The target is a tellurite resistance TerB family protein from an unclassified Microcoleus.

Target sequence: MSEQQQSDENLLSQGEPKKPLIFNSLSRAEAFAAIALAAIASDGYFTNTETRTIFLVLSRMKLFEGYSELQIKSVLDNLLQFLKQHGTEAFVNSAKEFLSPELQATAFAVSVDLVLSDGVLHKKEEKFLADLQHVLGVSDETADQLIHAMLIKNRG

Starting binder sequence: NPDEYEVSEKQLALIEEFADRFEKRGETAAADAQREGARDLRRAKAAGDPRRQKALWEATFNDGANLVKDPAFREEYIREFRAVQ

Computed backbone of the complex, before any changes:
Amino acid sequence: MSEQQQSDENLLSQGEPKKPLIFNSLSRAEAFAAIALAAIASDGYFTNTETRTIFLVLSRMKLFEGYSELQIKSVLDNLLQFLKQHGTEAFVNSAKEFLSPELQATAFAVSVDLVLSDGVLHKKEEKFLADLQHVLGVSDETADQLIHAMLIKNRG
Amino acid sequence: NPDEYEVSEKQLALIEEFADRFEKRGETAAADAQREGARDLRRAKAAGDPRRQKALWEATFNDGANLVKDPAFREEYIREFRAVQ
Repeated sequence: MSEQQQSDENLLSQGEPKKPLIFNSLSRAEAFAAIALAAIASDGYFTNTETRTIFLVLSRMKLFEGYSELQIKSVLDNLLQFLKQHGTEAFVNSAKEFLSPELQATAFAVSVDLVLSDGVLHKKEEKFLADLQHVLGVSDETADQLIHAMLIKNRG
Repeated sequence: NPDEYEVSEKQLALIEEFADRFEKRGETAAADAQREGARDLRRAKAAGDPRRQKALWEATFNDGANLVKDPAFREEYIREFRAVQ
């Protein structure tokens, strides 16, 4: 087993309730940005176009009041290194601890919007959203409503 | 130690004091973040959740520091929050 494969196996959510947090300290904005980053950087990379998309979505939120596009990009660049090093599951599980349940639900809604930006729900995206729903504690009813709404919204 | 952390009433009182001080100075975003932080921390404390208390304390501190626009007020905020620990 390579170090990468061993790391991925150790980051699975099942049976790992006492894993150390990978973040010592985050703001709510940084933790929220981490969840959004996980939604678009499934392959461990993101483009300038994806950075712009996340910026447009996040900049409308009070949580990011006073953040410039360059500051958000800097936050996302730093967070991407943690995502690559620790894998999506550990990254999301650690970041969520810095968010209230209400903000966790909001982060899920934003992630659905980002994931479904092309108006189609692919199988890999369906699995990601189901895993994220579980981690963020979002009910099946709320998740179904959000997915349905964003599919409608993003058809254009 | 995040598994044994419990936020103190002094820490909560400081957050609530700064919410009022931020509001009076027109630092509305920082004030809102402090009030939300206090609410979330009280909920996590009541639930006996040490990891969330530690994380939410750090998030509330960082939100205030990042959102306050007046540099002198930011320095005062940081100083007082470090002293309460």

All structures and binding effects described here were predicted by computation, not measured in experiments.

## Candidate 1: position 55

Mutating the binder from A to G at position 55 raised computed binding. The alanine, in helix 3, had rested against target E97 and F98, which glycine only grazed. Binder R51 took over from R52 in a salt bridge with E97, while R52 reached target P101 and L56 reached target L99. Removing the methyl group may have let these neighbors settle differently. This became the baseline.

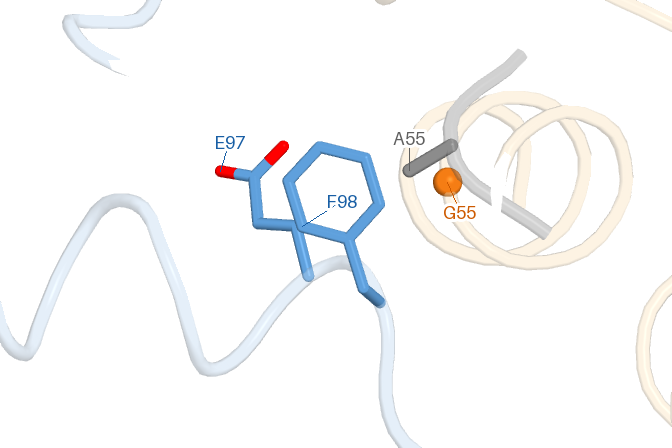
Position 55 changing from A (gray) to G (orange), with target E97 and F98 (blue). Each close-up shows one of several predicted models, with close polar atoms joined by dashes; the description keeps to bonds found in a majority of the models.

## Candidate 2: positions 36 and 59

With E to S at position 36 and A to D at position 59, computed binding fell sharply. No reliable pose emerged. Serine could not reproduce the salt bridge from E36, in helix 2, to target R28, and aspartate put a charge where A59 had met target S27 and F98. Either could have been responsible.

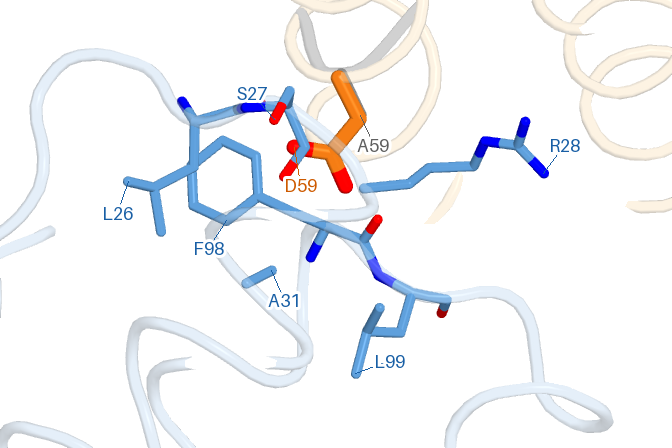
A to D at position 59, overlaid on the earlier pose, near target S27, R28 and F98.

## Candidate 3: position 67

Changing L to A at position 67 was predicted to make the design bind much more weakly. The helix 3 leucine had lain against target G66 and Y67, whereas alanine made no lasting contact, probably because it was too short. The bridge from binder R51 to target E97 also disappeared.

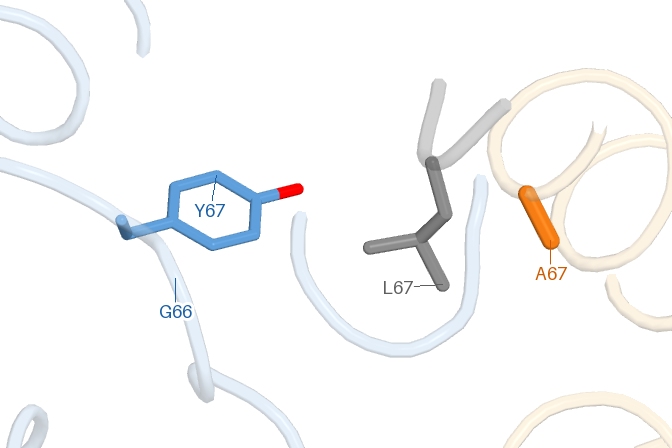
L to A at position 67, with target G66 and Y67.

## Candidate 4: positions 59 and 62

Combining A to S at position 59 with N to E at position 62 lowered computed binding. Serine added contact with target R28 and a hydrogen bond to the F98 backbone. Glutamate kept the hydrogen bond to target S25 but lost the one to the L26 backbone, which it lacks an amide to donate to. That loss may have outweighed the gains, although neither mutation was tested alone.

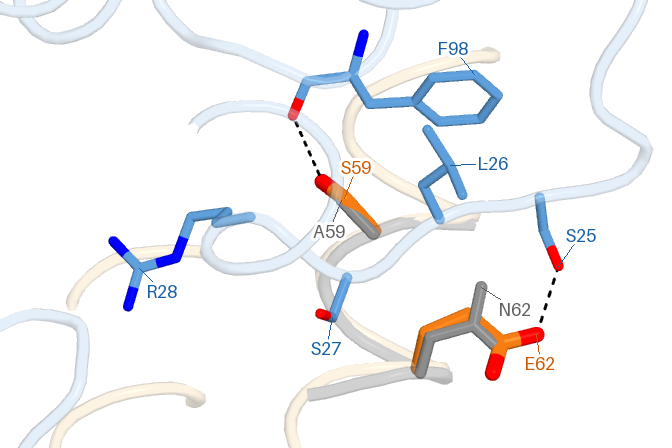
A to S at position 59 and N to E at position 62, with target S25 through R28 and F98.

## Candidate 5: positions 36 and 40

The mutations E to Y at position 36 and D to Y at position 40 sent computed binding far down. The complex could not be modelled with confidence. Binder D40 had touched target S100 and sat near the like charge of E102. Any relief of that repulsion came with two bulky rings on helix 2 and no acid at 36 for target R28.

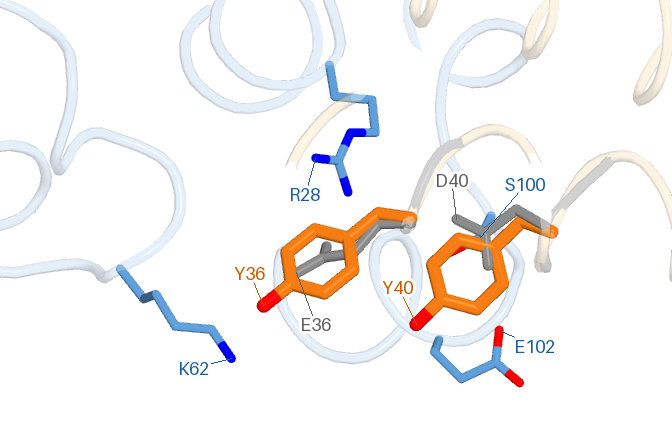
Tyrosines replacing E36 and D40, overlaid on the earlier pose, near target R28, S100 and E102.

## Candidate 6: positions 51 and 56

A candidate with R to K at position 51 and L to Y at position 56 was predicted to bind far more weakly. Lysine kept the salt bridge to target E97 but fitted less closely against it. Tyrosine extended leucine's contact with target L99 to F98 and S100, while binder R52 lost its hydrogen bond to the L99 backbone. These modest shifts did not readily explain so large a drop.

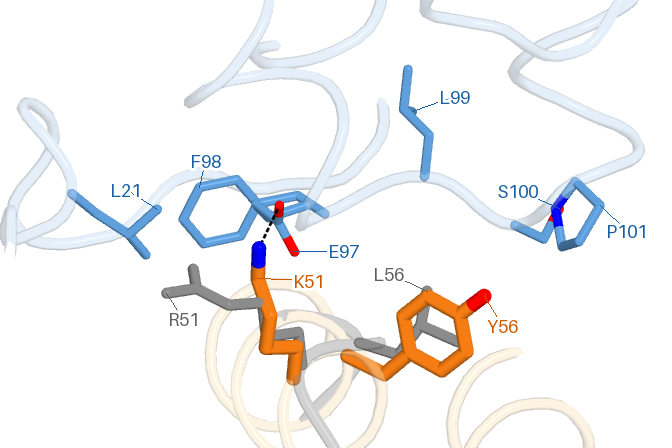
R to K at position 51 and L to Y at position 56, with target E97 through P101.

## Candidate 7: position 63

Computed binding dropped steeply with D to A at position 63. The helix 3 aspartate had nestled against target R28, forming a salt bridge and a hydrogen bond to its backbone. Alanine could form neither, and the binder's placement became uncertain, suggesting that D63 was an anchor.

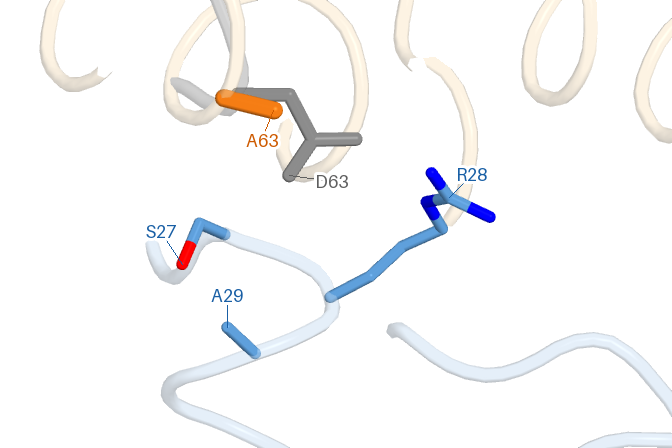
D to A at position 63, overlaid on the earlier pose, with target S27, R28 and A29.

## Candidate 8: positions 40 and 55

Pairing D to E at position 40 with G to A at position 55 took computed binding well below the baseline. Glutamate still touched target S100 and no longer sat close to E102. With alanine back against target E97 and F98, however, the contacts that binder R51, R52 and L56 had gained in candidate 1 vanished. That reversal probably explained at least part of the decline.

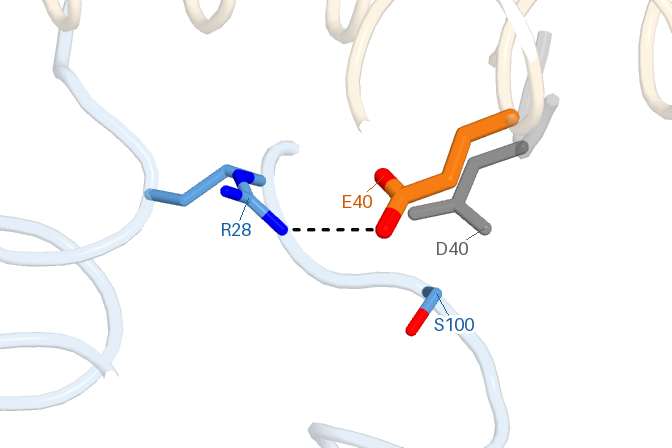
D to E at position 40, with target R28 and S100.

## Candidate 9: positions 36 and 40

With E to D at position 36 and D to Q at position 40, the design was predicted to bind much more weakly. It had no dependable pose. Aspartate kept the charge but may have been too short to pair well with target R28. Every mutation at 36 had come with another, so the importance of its glutamate remained an inference.

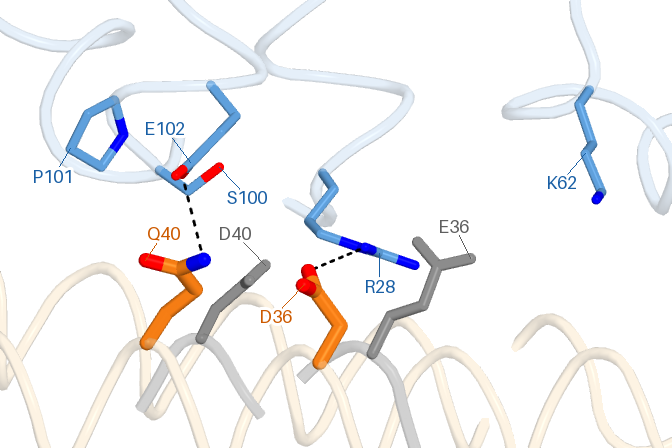
E to D at position 36 and D to Q at position 40, near target R28, S100 and E102.

## Candidate 10: position 66

Mutating N to L at position 66 greatly reduced computed binding. The helix 3 asparagine had hydrogen-bonded to target S27, E30 and Y67. Leucine, similar in size but nonpolar, hardly brushed them, so this site appeared to need hydrogen bonding more than bulk.

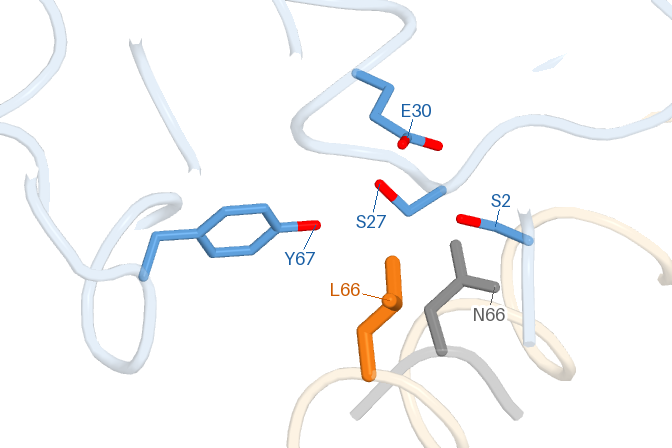
N to L at position 66, with target S27, E30 and Y67.

## Candidate 11: position 59

Computed binding went down heavily with A to G at position 59. No convincing pose remained. The lost methyl group had sat against target S27 and F98, so glycine may have left a gap or loosened helix 3. The substitution that had helped one turn earlier, at 55, did not transfer.

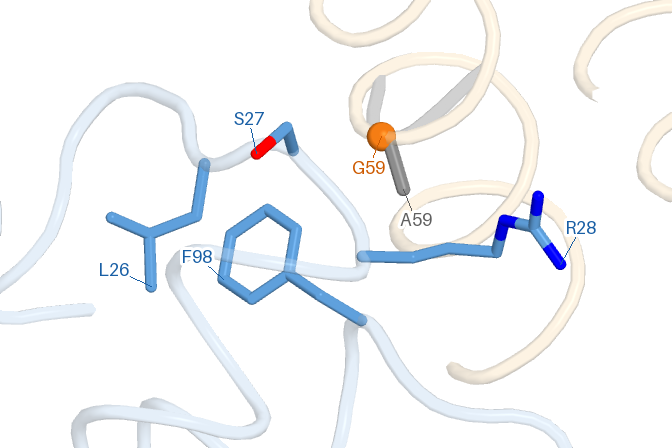
A to G at position 59, overlaid on the earlier pose, with target L26, S27, R28 and F98.

## Candidate 12: position 62

The mutation N to D at position 62 was predicted to make the design bind far more weakly. Its position on the target became unclear. Asparagine had lain along target S25, L26 and S27, hydrogen-bonding to S25 and the L26 backbone. Aspartate has nearly the same shape but, like the glutamate of candidate 4, is charged and cannot donate a side-chain hydrogen bond, which probably mattered.

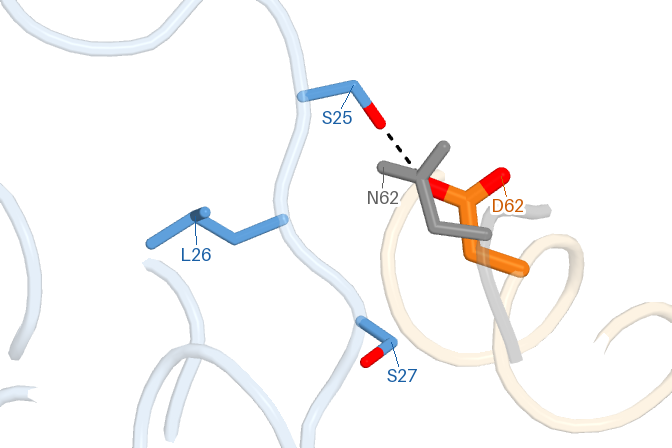
N to D at position 62, with target S25, L26 and S27.

## Candidate 13: positions 29 and 56

With A to F at position 29 and L to Y at position 56, computed binding went up. On helix 2, alanine had scarcely reached target G66, whereas phenylalanine covered E65 and G66. Tyrosine again spanned target F98, L99 and S100, now also hydrogen-bonding to the L99 backbone. Both rings plausibly added useful surface, but their shares could not be separated, and Y56 had fared differently alongside K51. Both entered the baseline.

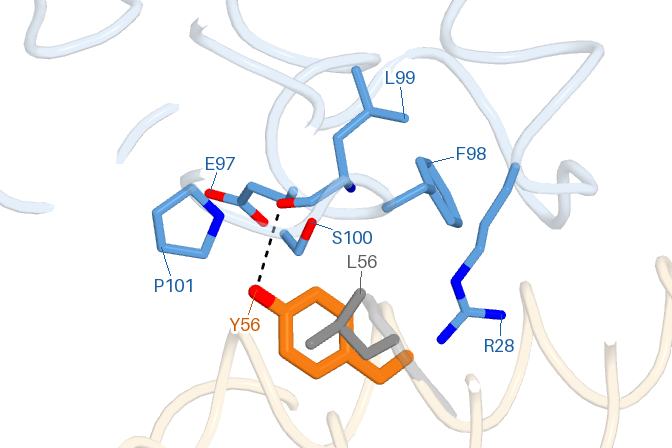
L to Y at position 56, with target R28 and E97 through P101.

## Candidate 14: positions 3 and 65

Adding D to E at position 3 and A to V at position 65 gave a design predicted to bind more tightly. Neither position, in a loop and helix 3 respectively, made sustained target contact before or after. Binder E36 regained a contact with target R28 lost in candidate 13, while A59 and T60 lost theirs. The contacts offered no clear explanation for the gain. Both mutations were carried forward.

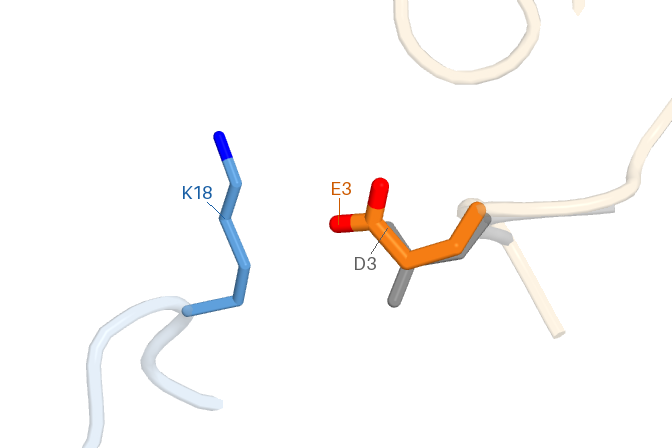
D to E at position 3, with target K18.

## Candidate 15: positions 43 and 59

Changing R to M at position 43 and A to Y at position 59 brought computed binding down sharply. Methionine gave up the salt bridge from helix 2 to target E102. Tyrosine touched target S27, R28 and F98, but the binder shifted, and its Y56 lost hold of F98 and L99. Crowding at 59, the missing charge or both may have displaced it.

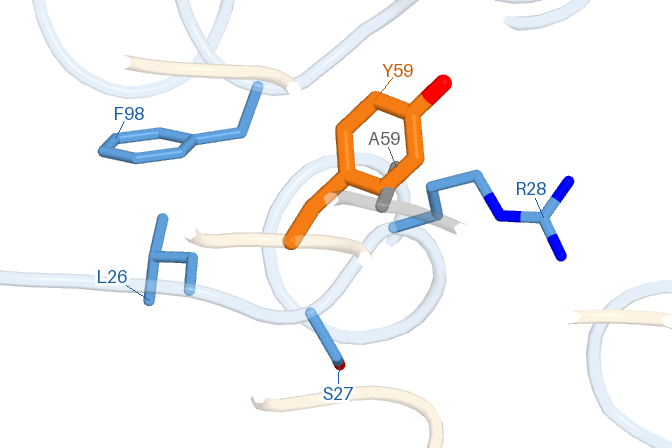
A to Y at position 59, with target L26, S27, R28 and F98.

## Candidate 16: positions 58 and 59

A design with E to D at position 58 and A to F at position 59 was predicted to bind much more weakly. No trustworthy pose was found. Binder E58 had hydrogen-bonded to target S25 and leaned on F98. Aspartate may have fallen short of them, and phenylalanine may have overfilled alanine's space beside F98.

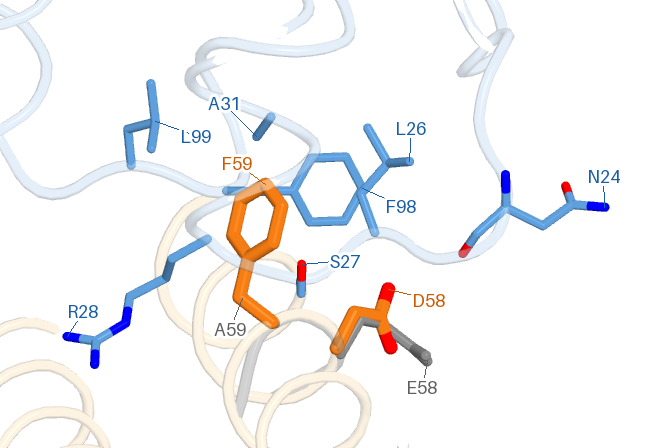
E to D at position 58 and A to F at position 59, overlaid on the earlier pose, near target L26, S27 and F98.

## What the predictions favor

Candidate 14 was the best overall, with a confidently modelled interface and computed binding far above the start. It carried E3, F29, G55, Y56 and V65.

Final binder sequence: NPEEYEVSEKQLALIEEFADRFEKRGETFAADAQREGARDLRRAKAAGDPRRQKGYWEATFNDGVNLVKDPAFREEYIREFRAVQ

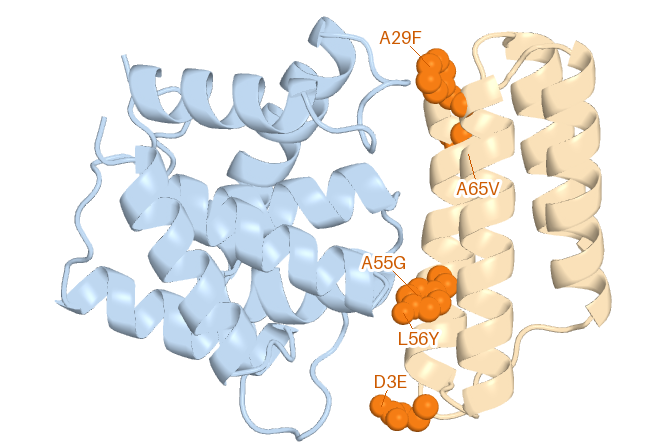
The final complex, with the target pale blue, the binder pale orange and mutated side chains as orange spheres.

The predictions favored an interface carried mainly by binder helix 3. Single mutations supported an acid at 63 for target R28, an amide at 62 for S25 through S27, another amide at 66 for S27, E30 and Y67, and leucine's nonpolar bulk at 67 against G66 and Y67. Beside target F98, they favored glycine at 55 but alanine at 59.

Paired mutations gave less certain support for aromatic rings at 29, facing target E65 and G66, and at 56, facing F98 through S100. They also favored keeping binder E36, R43, R51 and E58, opposite target R28, E102, E97 and S25 respectively.

The predictions argued against acids at 62, leucine at 66 and trimming 63 or 67 to alanine. Position 59 appeared best left alone, since every candidate with a smaller, larger or more polar residue there had lower computed binding.